Engineer: The target is a DUF6538 domain-containing protein from Oceanospirillales, possibly just one domain of it: MLHKLVQKHHPFVVLRGNTYYFRYALPLHLRKLGPTLPAEVKRSLSTDSFTEAVSMVGAKFPLIKLLRRCQDASVIQSLLGRLVDFSAQLKDWVDE

The starting binder is a nanobody, numbered sequentially rather than by an antibody scheme: EVQLVESGGGLVQAGGSLRLSCVASGIIISSNIMAWYRQPPGNERDWVATILKSVTEYADSVKGRFTVSRDNAKNTLYLQMNSLEPEDTATYYCWDFNHQIWGQGTLVTVSS

Structure prediction before any mutation:
């Protein structure tokens, strides 16, 4: 019971063992735009911290909203590339 | 030298309009995913708008009032802000998702 009450839910954040992953399932209407489009994209966030995982995925929300408006498979592919790129952290602002 | 430089901020009365510019140098932004963010005084940076080619999306709080665009010949991103409200007061930042760089920001103050 307590485990279920503590289990956090956040869109696109999935726990696999001790590591959080970003997972985004492409809506059907987007997948239909091109045969090379994947059914989903998935990337390890390389963290066991839910708070850190949520922050990392939160930074991608503007890309997810933009992707929903796309009508061109090549544009979607470009967005998916940026969507799974966690090479830069959620930024502390360089000027602080 | 890779830079994004915002300009066009200032003091404006509620209901007024401003156009912000973000000039890119050292990179070409025409095919990049570009965005505007804003940081209200004492608060975190909030997403405002994103553009890739002709596709745009906006935060709910600015939809219908703000328009993001770009001029590829000038390597410049724009934010047209209409029907400004005091809650729009913030430092506005340009962001390039592809190169992951910020501009220095331009301050917009909306008085009632």
């Amino acid at each position: 019971m307590l485990h279920k009450l503590v289990q956090k839910h956040h869109p696109f954040v999935v726990l696999r063992g001790n590591t959080y992953y970003f997972r985004y399932a492409l809506p059907l209407h987007l997948r239909k735009l091109g045969p090379t489009l994947p059914a989903e994209v998935k990337r390890s966030l390389s963290t066991d911290s839910f708070t850190e995982a949520v922050s990392m995925v939160g930074a991608k929300f503007p890309l997810i909203k933009l992707l929903r408006r796309c009508q061109d498979a090549s544009v979607i592919q470009s967005l998916l590339g940026r969507l799974v790129d966690f090479s830069a952290q959620l930024k502390d602002w360089v000027d602080e | 030298e890779v830079q994004l430089v915002e300009s066009g901020g200032g003091l404006v009365q509620a209901g007024g309009s401003l156009r912000l510019s973000c000039v890119a140098s050292g990179i070409i932004i025409s095919s990049n995913i570009m965005a505007w963010y804003r940081q209200p005084p004492g608060n975190e940076r909030d997403w405002v708008a994103t553009i890739l080619k002709s596709v745009t999306e906006y935060a709910d709080s600015v939809k219908g009032r703000f328009t993001v665009s770009r001029d590829n010949a000038k390597n410049t991103l724009y934010l047209q802000m209409n029907s400004l409200e005091p809650e729009d007061t913030a430092t506005y930042y340009c962001w390039d998702f592809n190169h992951q760089i910020w501009g220095q920001g331009t301050l917009v103050t909306v008085s009632s």

Where does it sit?

Analyst: On a helical target surface, where P62, L63, L66, V75 and L79 lie beside the positively charged K65, R69 and R82, and along the target loop from D85 to L90. All structures and binding outcomes here come from computational prediction, not measurement.

Engineer: Would the I33→A + T50→E variant bind less well than the starting design?

Analyst: No, about as well by prediction, but in a different pose. In CDR1, I33 packs against target L63, L79 and R82, whereas alanine only grazes target L66 and R69. In CDR2, position 50 trades packing on target L66 for a salt bridge to target R82, which may compensate. The starting design stays.

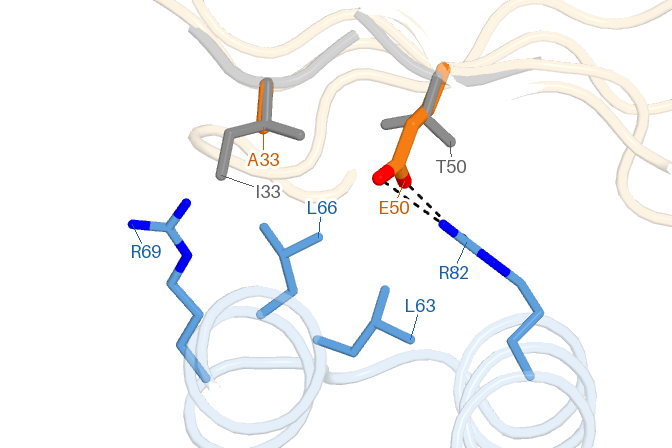
I33→A + T50→E near target L63, L66, R69 and R82, with the old binder overlaid on the new pose, old side chains gray, new ones orange and target residues blue. Only one of the repeated predictions is pictured each time, with dashes for its possible hydrogen bonds; the text counts only contacts that most of the models share.

Engineer: Does Q100→K render the binder less effective?

Analyst: No, it is predicted to be more effective. This CDR3 glutamine hydrogen-bonds to target D85 and rests against A88. Lysine forms a salt bridge with D85, hydrogen-bonds to the target backbone at D85 and S87, and adds contacts with the S87 side chain and Q89. Its positive tip seems well matched to this oxygen-rich loop. This becomes the running best.

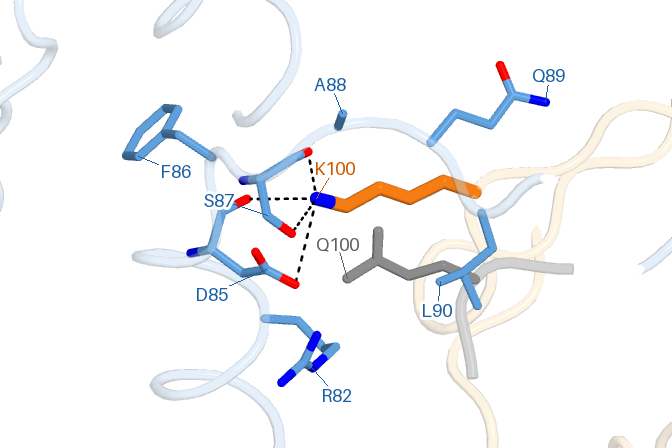
Q100→K beside target D85, S87, A88 and Q89.

Engineer: Would F97→N disrupt binding?

Analyst: Yes, severely: the prediction no longer settles on a reliable pose. F97, in CDR3, lies against target P62 and L63, and a small polar amide probably cannot cover that nonpolar patch. Phenylalanine stays.

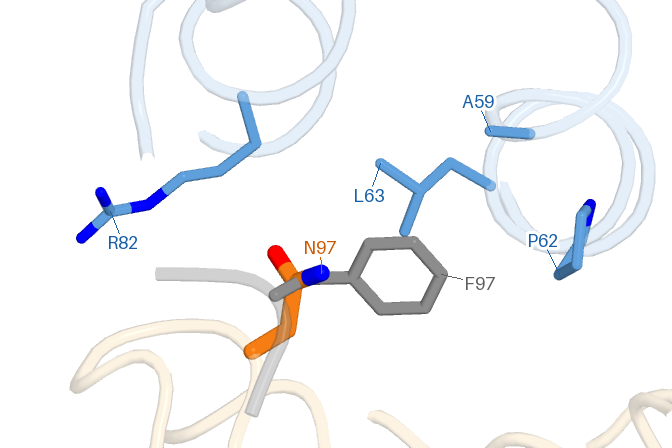
F97→N near target P62, L63 and R82.

Engineer: Would the I33→L + L52→G + K100→H variant bind less well than the running best?

Analyst: Yes, far less well, with no dependable pose predicted. Leucine reshapes the contact with target L63 and L79, glycine removes the CDR2 side chain covering target V75 and L79, and mostly neutral histidine is a poorer partner for target D85. Any of these could be responsible, and none is kept.

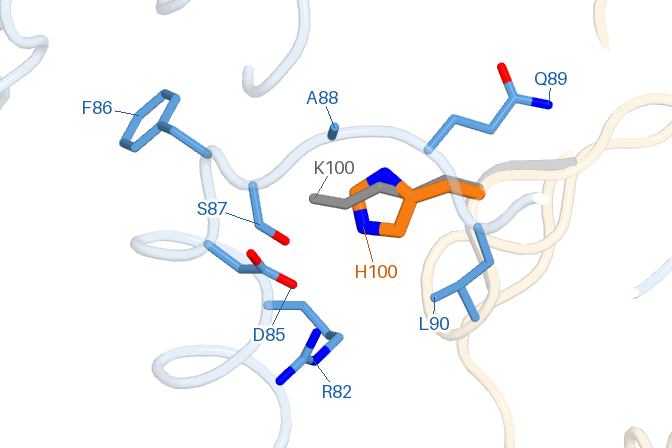
K100→H near target D85, S87 and Q89, laid onto the earlier pose.

Engineer: Does V55→P make the binder less effective?

Analyst: Yes, far less in the prediction, which leaves its placement uncertain. V55 nestles against target L66, R69 and C70. Proline restricts the backbone and may distort CDR2, including the neighboring backbone hydrogen bond to target R69. Valine stays.

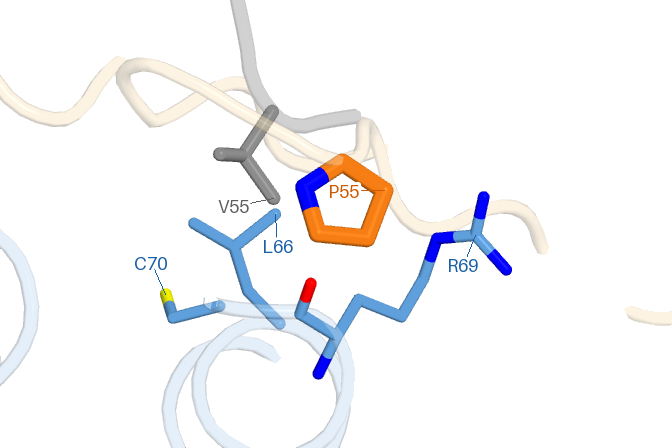
V55→P near target L66, R69 and C70, laid onto the earlier pose.

Engineer: Would E57→A + Y58→N disrupt binding?

Analyst: No, predicted binding looks undisturbed. In CDR2, A57 still touches target K65 and L66 but loses R69, while position 58 loses its backbone hydrogen bond to target K65. Binder K63 also no longer sits near that like-charged lysine, perhaps offsetting the losses. The running best is unchanged.

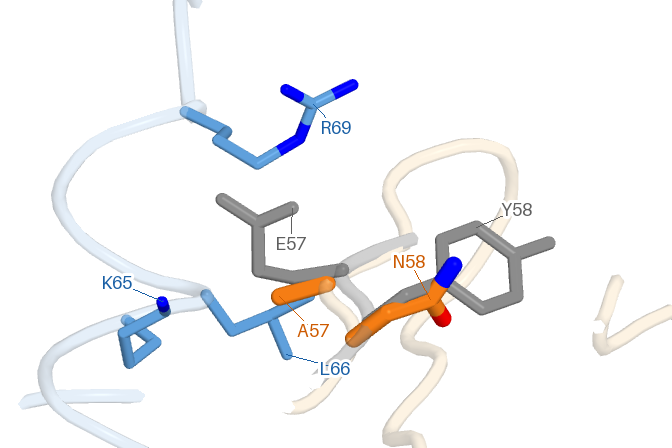
E57→A + Y58→N beside target K65, L66 and R69.

Engineer: Would the Y58→A + F97→Y variant bind less well?

Analyst: No, it is expected to bind about as well. Position 58 again gives up its hydrogen bond to target K65. Y97 keeps the packing on target L63, though not P62, suggesting that an aromatic ring preserves what matters there. Neither substitution is carried forward.

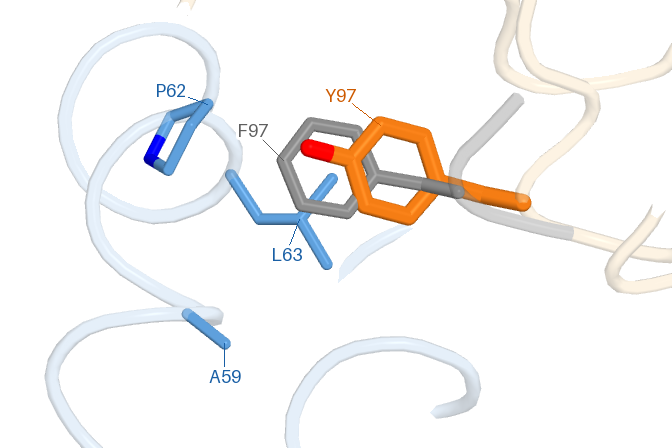
F97→Y near target A59, P62 and L63.

Engineer: Does E57→G + A59→G + I101→M render the binder less effective?

Analyst: Yes, it is predicted to be less effective. G57 gives up packing against target K65 and R69 and only brushes L66. Binder position 59 loses a faint contact with target K65, and position 101 in CDR3 leaves target W93. Two glycines might also loosen CDR2, but the causes cannot be separated. All are dropped.

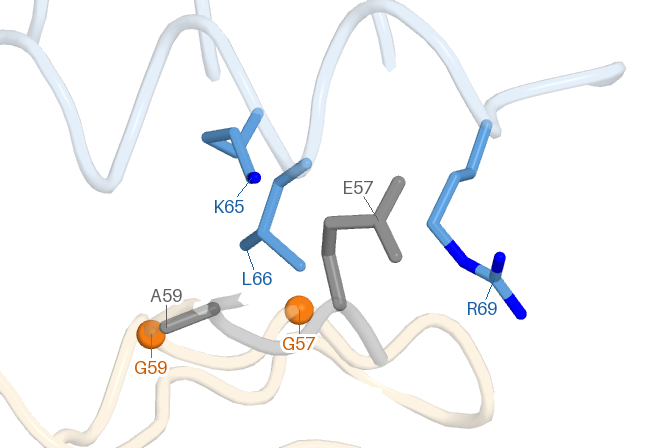
E57→G + A59→G near target K65, L66 and R69.

Engineer: Would I101→L alone disrupt binding?

Analyst: No, computed binding is about the same. Leucine also lacks steady contact with target W93, so that packing seems dispensable, which points toward the glycines in the previous variant. Isoleucine stays.

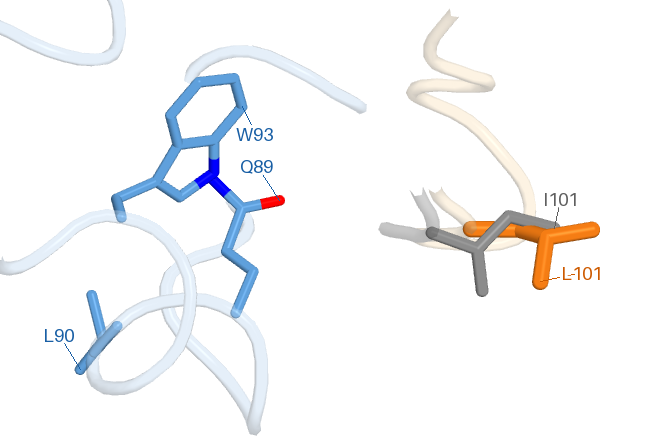
I101→L near target Q89, L90 and W93.

Engineer: Would the I51→L + Y58→L + A59→E variant bind less well than the running best?

Analyst: No, about as well by prediction. Either residue at 51 merely skims target L66, and binder positions 58 and 59 lose touch with target K65. Binder V55 also leaves target C70, and K100 stops packing against target Q89. These contacts appear peripheral. Nothing is adopted.

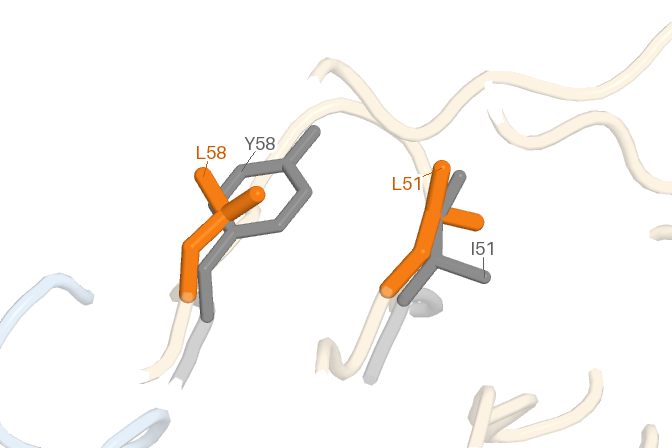
I51→L + Y58→L, with no target residue close enough to draw.

Engineer: Does V55→E + Y58→E + K100→R make the binder less effective?

Analyst: Yes, far less, and no convincing pose is predicted. Y58 has tolerated replacement, so suspicion falls more on the other two. E55 puts a charge where valine meets target L66, and arginine, though positive, may not fit the target loop as lysine does. Neither is isolated, and the variant is dropped.

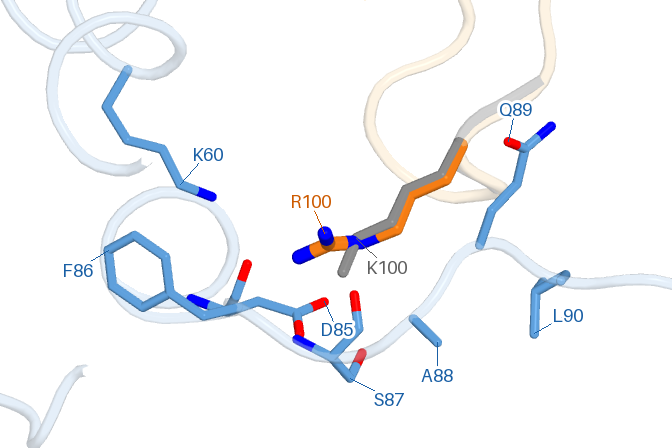
K100→R near target D85, S87 and Q89, laid onto the earlier pose.

Engineer: Would T56→S + E57→D disrupt binding?

Analyst: No, it enhances predicted binding. S56 keeps threonine's backbone hydrogen bond to target R69. Where E57 only packs against the target, the shorter D57 also forms a salt bridge with K65, while binder V55 loses target C70. The bridge is a plausible source of the gain, although serine may contribute. Both enter the running best.

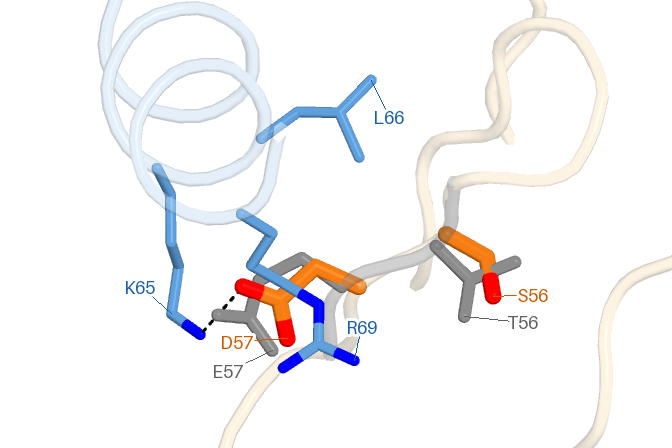
T56→S + E57→D beside target K65, L66 and R69.

Engineer: Would the N32→H variant bind less well?

Analyst: No, it is modelled to bind about as well. Neither residue at this CDR1 position makes lasting contact with the target, which probably explains the indifference. Asparagine stays.

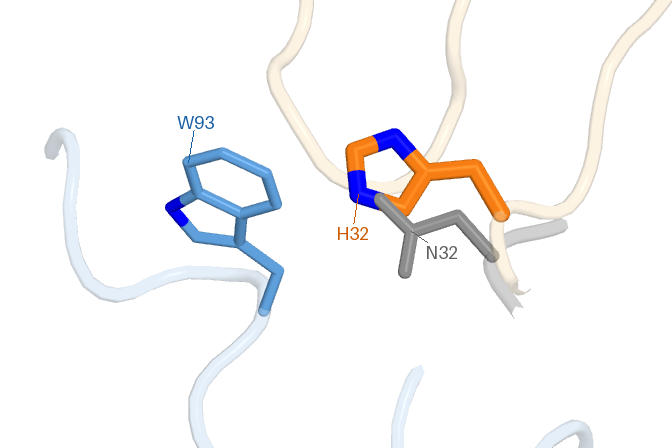
N32→H with target W93.

Engineer: Does L52→F + V55→L + Y58→K render the binder less effective?

Analyst: No, about equally effective by prediction. F52 keeps target V75 and L79 and adds S78, while L55 keeps target L66 and R69 and regains C70. K58 loses the backbone hydrogen bond to target K65, and binder K63 is no longer near that lysine. Larger nonpolar side chains seem to fit at 52 and 55, but with no net gain the running best stands.

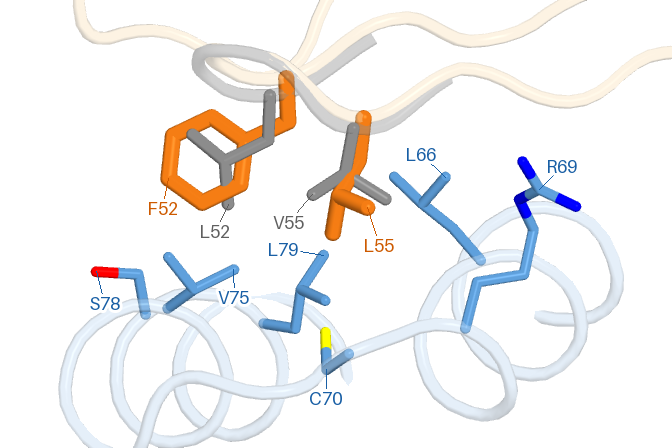
L52→F + V55→L among target L66, R69, C70, V75, S78 and L79.

Engineer: Would I33→F + F97→I disrupt binding?

Analyst: Yes, severely, with no trustworthy pose computed. Both original residues press on target L63. A ring may crowd position 33, while isoleucine may lack the flat face useful at 97. Remaining hydrophobic is apparently not enough, and both are dropped.

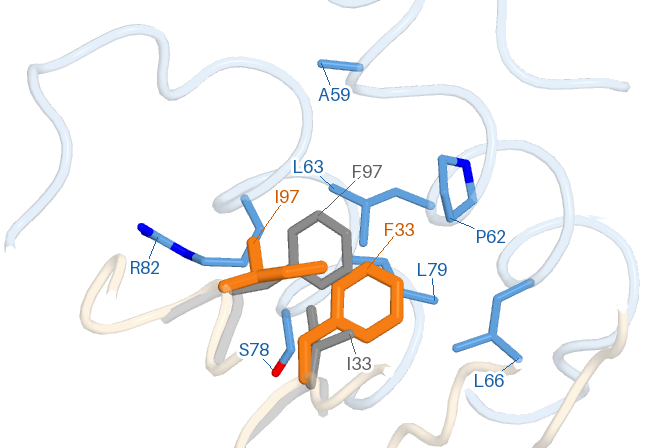
I33→F + F97→I near target P62, L63, L79 and R82, laid onto the earlier pose.

Engineer: Would the I33→V + M34→L + H99→T variant bind less well than the running best?

Analyst: No, it is predicted to bind better. V33 retains isoleucine's contacts with target L63, L79 and R82. Position 34 stays off the interface, and position 99 in CDR3 shifts a glancing contact from target L90 to Q89. Binder F97 now also packs against target R82, and K100 against target S87. The fit may be closer, though no single substitution can take credit. All three join the running best.

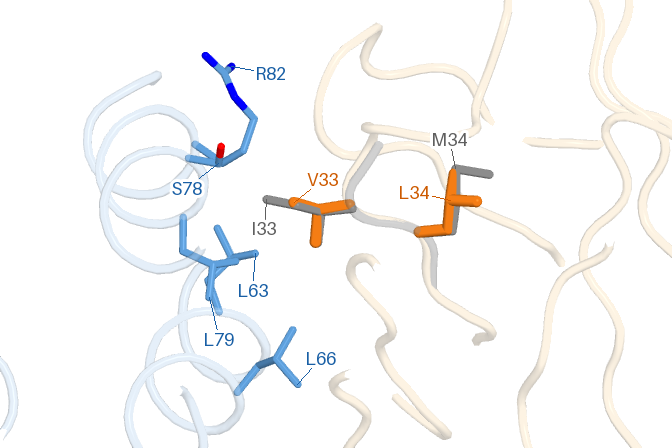
I33→V + M34→L near target L63, L79 and R82.

Engineer: Does K100→D make the binder less effective?

Analyst: Yes, far less, and the predicted pose becomes unreliable. Aspartate cannot supply lysine's salt bridge or donate its hydrogen bonds, and it probably repels target D85. Lysine stays.

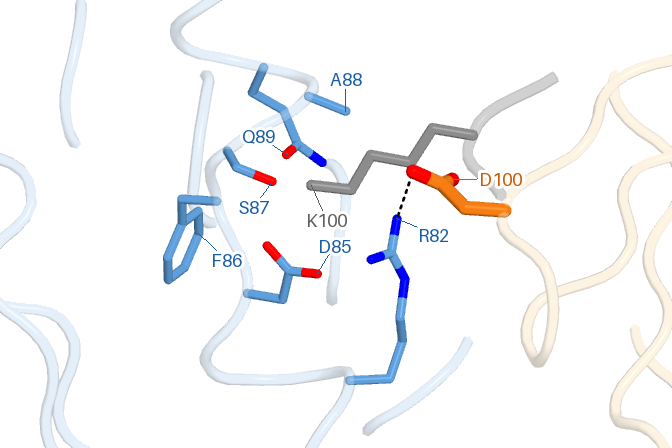
K100→D near target D85, S87 and Q89.

Engineer: Would F97→R + N98→Q disrupt binding?

Analyst: Yes, predicted binding suffers greatly, with no clear pose. Arginine replaces the ring against target P62, L63 and R82, potentially bringing like charges together. Glutamine lengthens a CDR3 side chain that also rests on target R82. The result fits a need for an aromatic at 97, but says little about 98. Neither is kept.

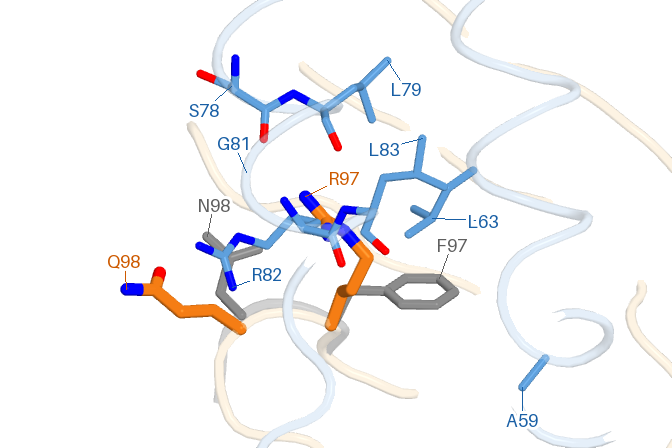
F97→R + N98→Q near target L63, L79 and R82, laid onto the earlier pose.

Engineer: Would the D57→N variant bind less well?

Analyst: Yes, far less well by prediction, without a settled pose. Asparagine has nearly the same shape but cannot form the salt bridge to target K65. Yet glutamate and alanine manage without that bridge in earlier designs, so the contacts do not fully explain a drop this large. Aspartate stays.

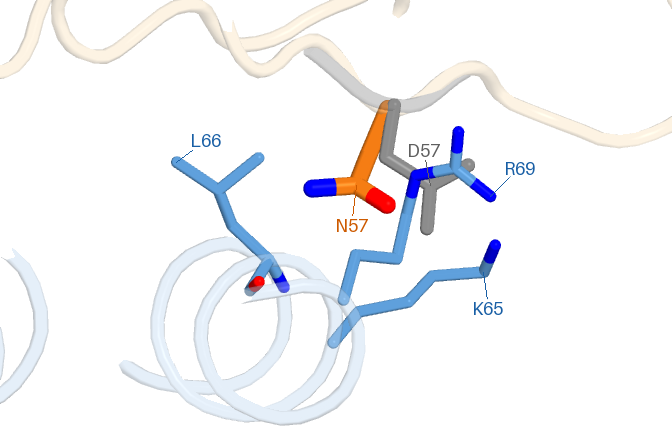
D57→N near target K65, L66 and R69, laid onto the earlier pose.

Engineer: Which design is best overall?

Analyst: The one carrying I33→V + M34→L + T56→S + E57→D + H99→T + Q100→K. It has a confident modelled interface and is predicted to bind far better than the start: EVQLVESGGGLVQAGGSLRLSCVASGIIISSNVLAWYRQPPGNERDWVATILKSVSDYADSVKGRFTVSRDNAKNTLYLQMNSLEPEDTATYYCWDFNTKIWGQGTLVTVSS

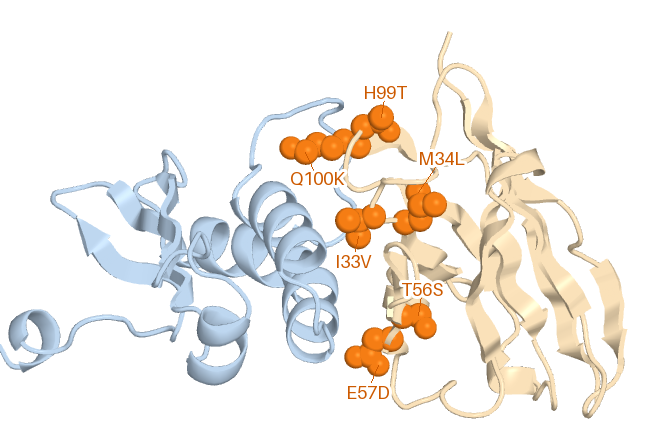
The whole final complex, with the target pale blue, the binder pale orange and side chains that differ from the start as orange spheres.

Engineer: What does this target want from a binder?

Analyst: The predictions favor nonpolar cover for its helices, flanked by matched charges. That means an aromatic at binder 97 against target L63, a compact branched residue at 33 against target L63 and L79, and hydrophobic side chains at 52 and 55 over target V75, L79 and L66. Framework W47 also rests on target F61, P62 and K65, though no variant tests it. For charge, they favor lysine at 100 facing target D85 and its loop, and aspartate at 57 facing target K65. Binder positions 32, 58 and 101 look tolerant.

They disfavor asparagine at 97 or 57, proline at 55 and aspartate at 100. Less certainly, since these appear only in combinations, they argue against other nonaromatic residues at 97, leucine or phenylalanine at 33, glycines in CDR2, glutamate at 55, and histidine or arginine at 100.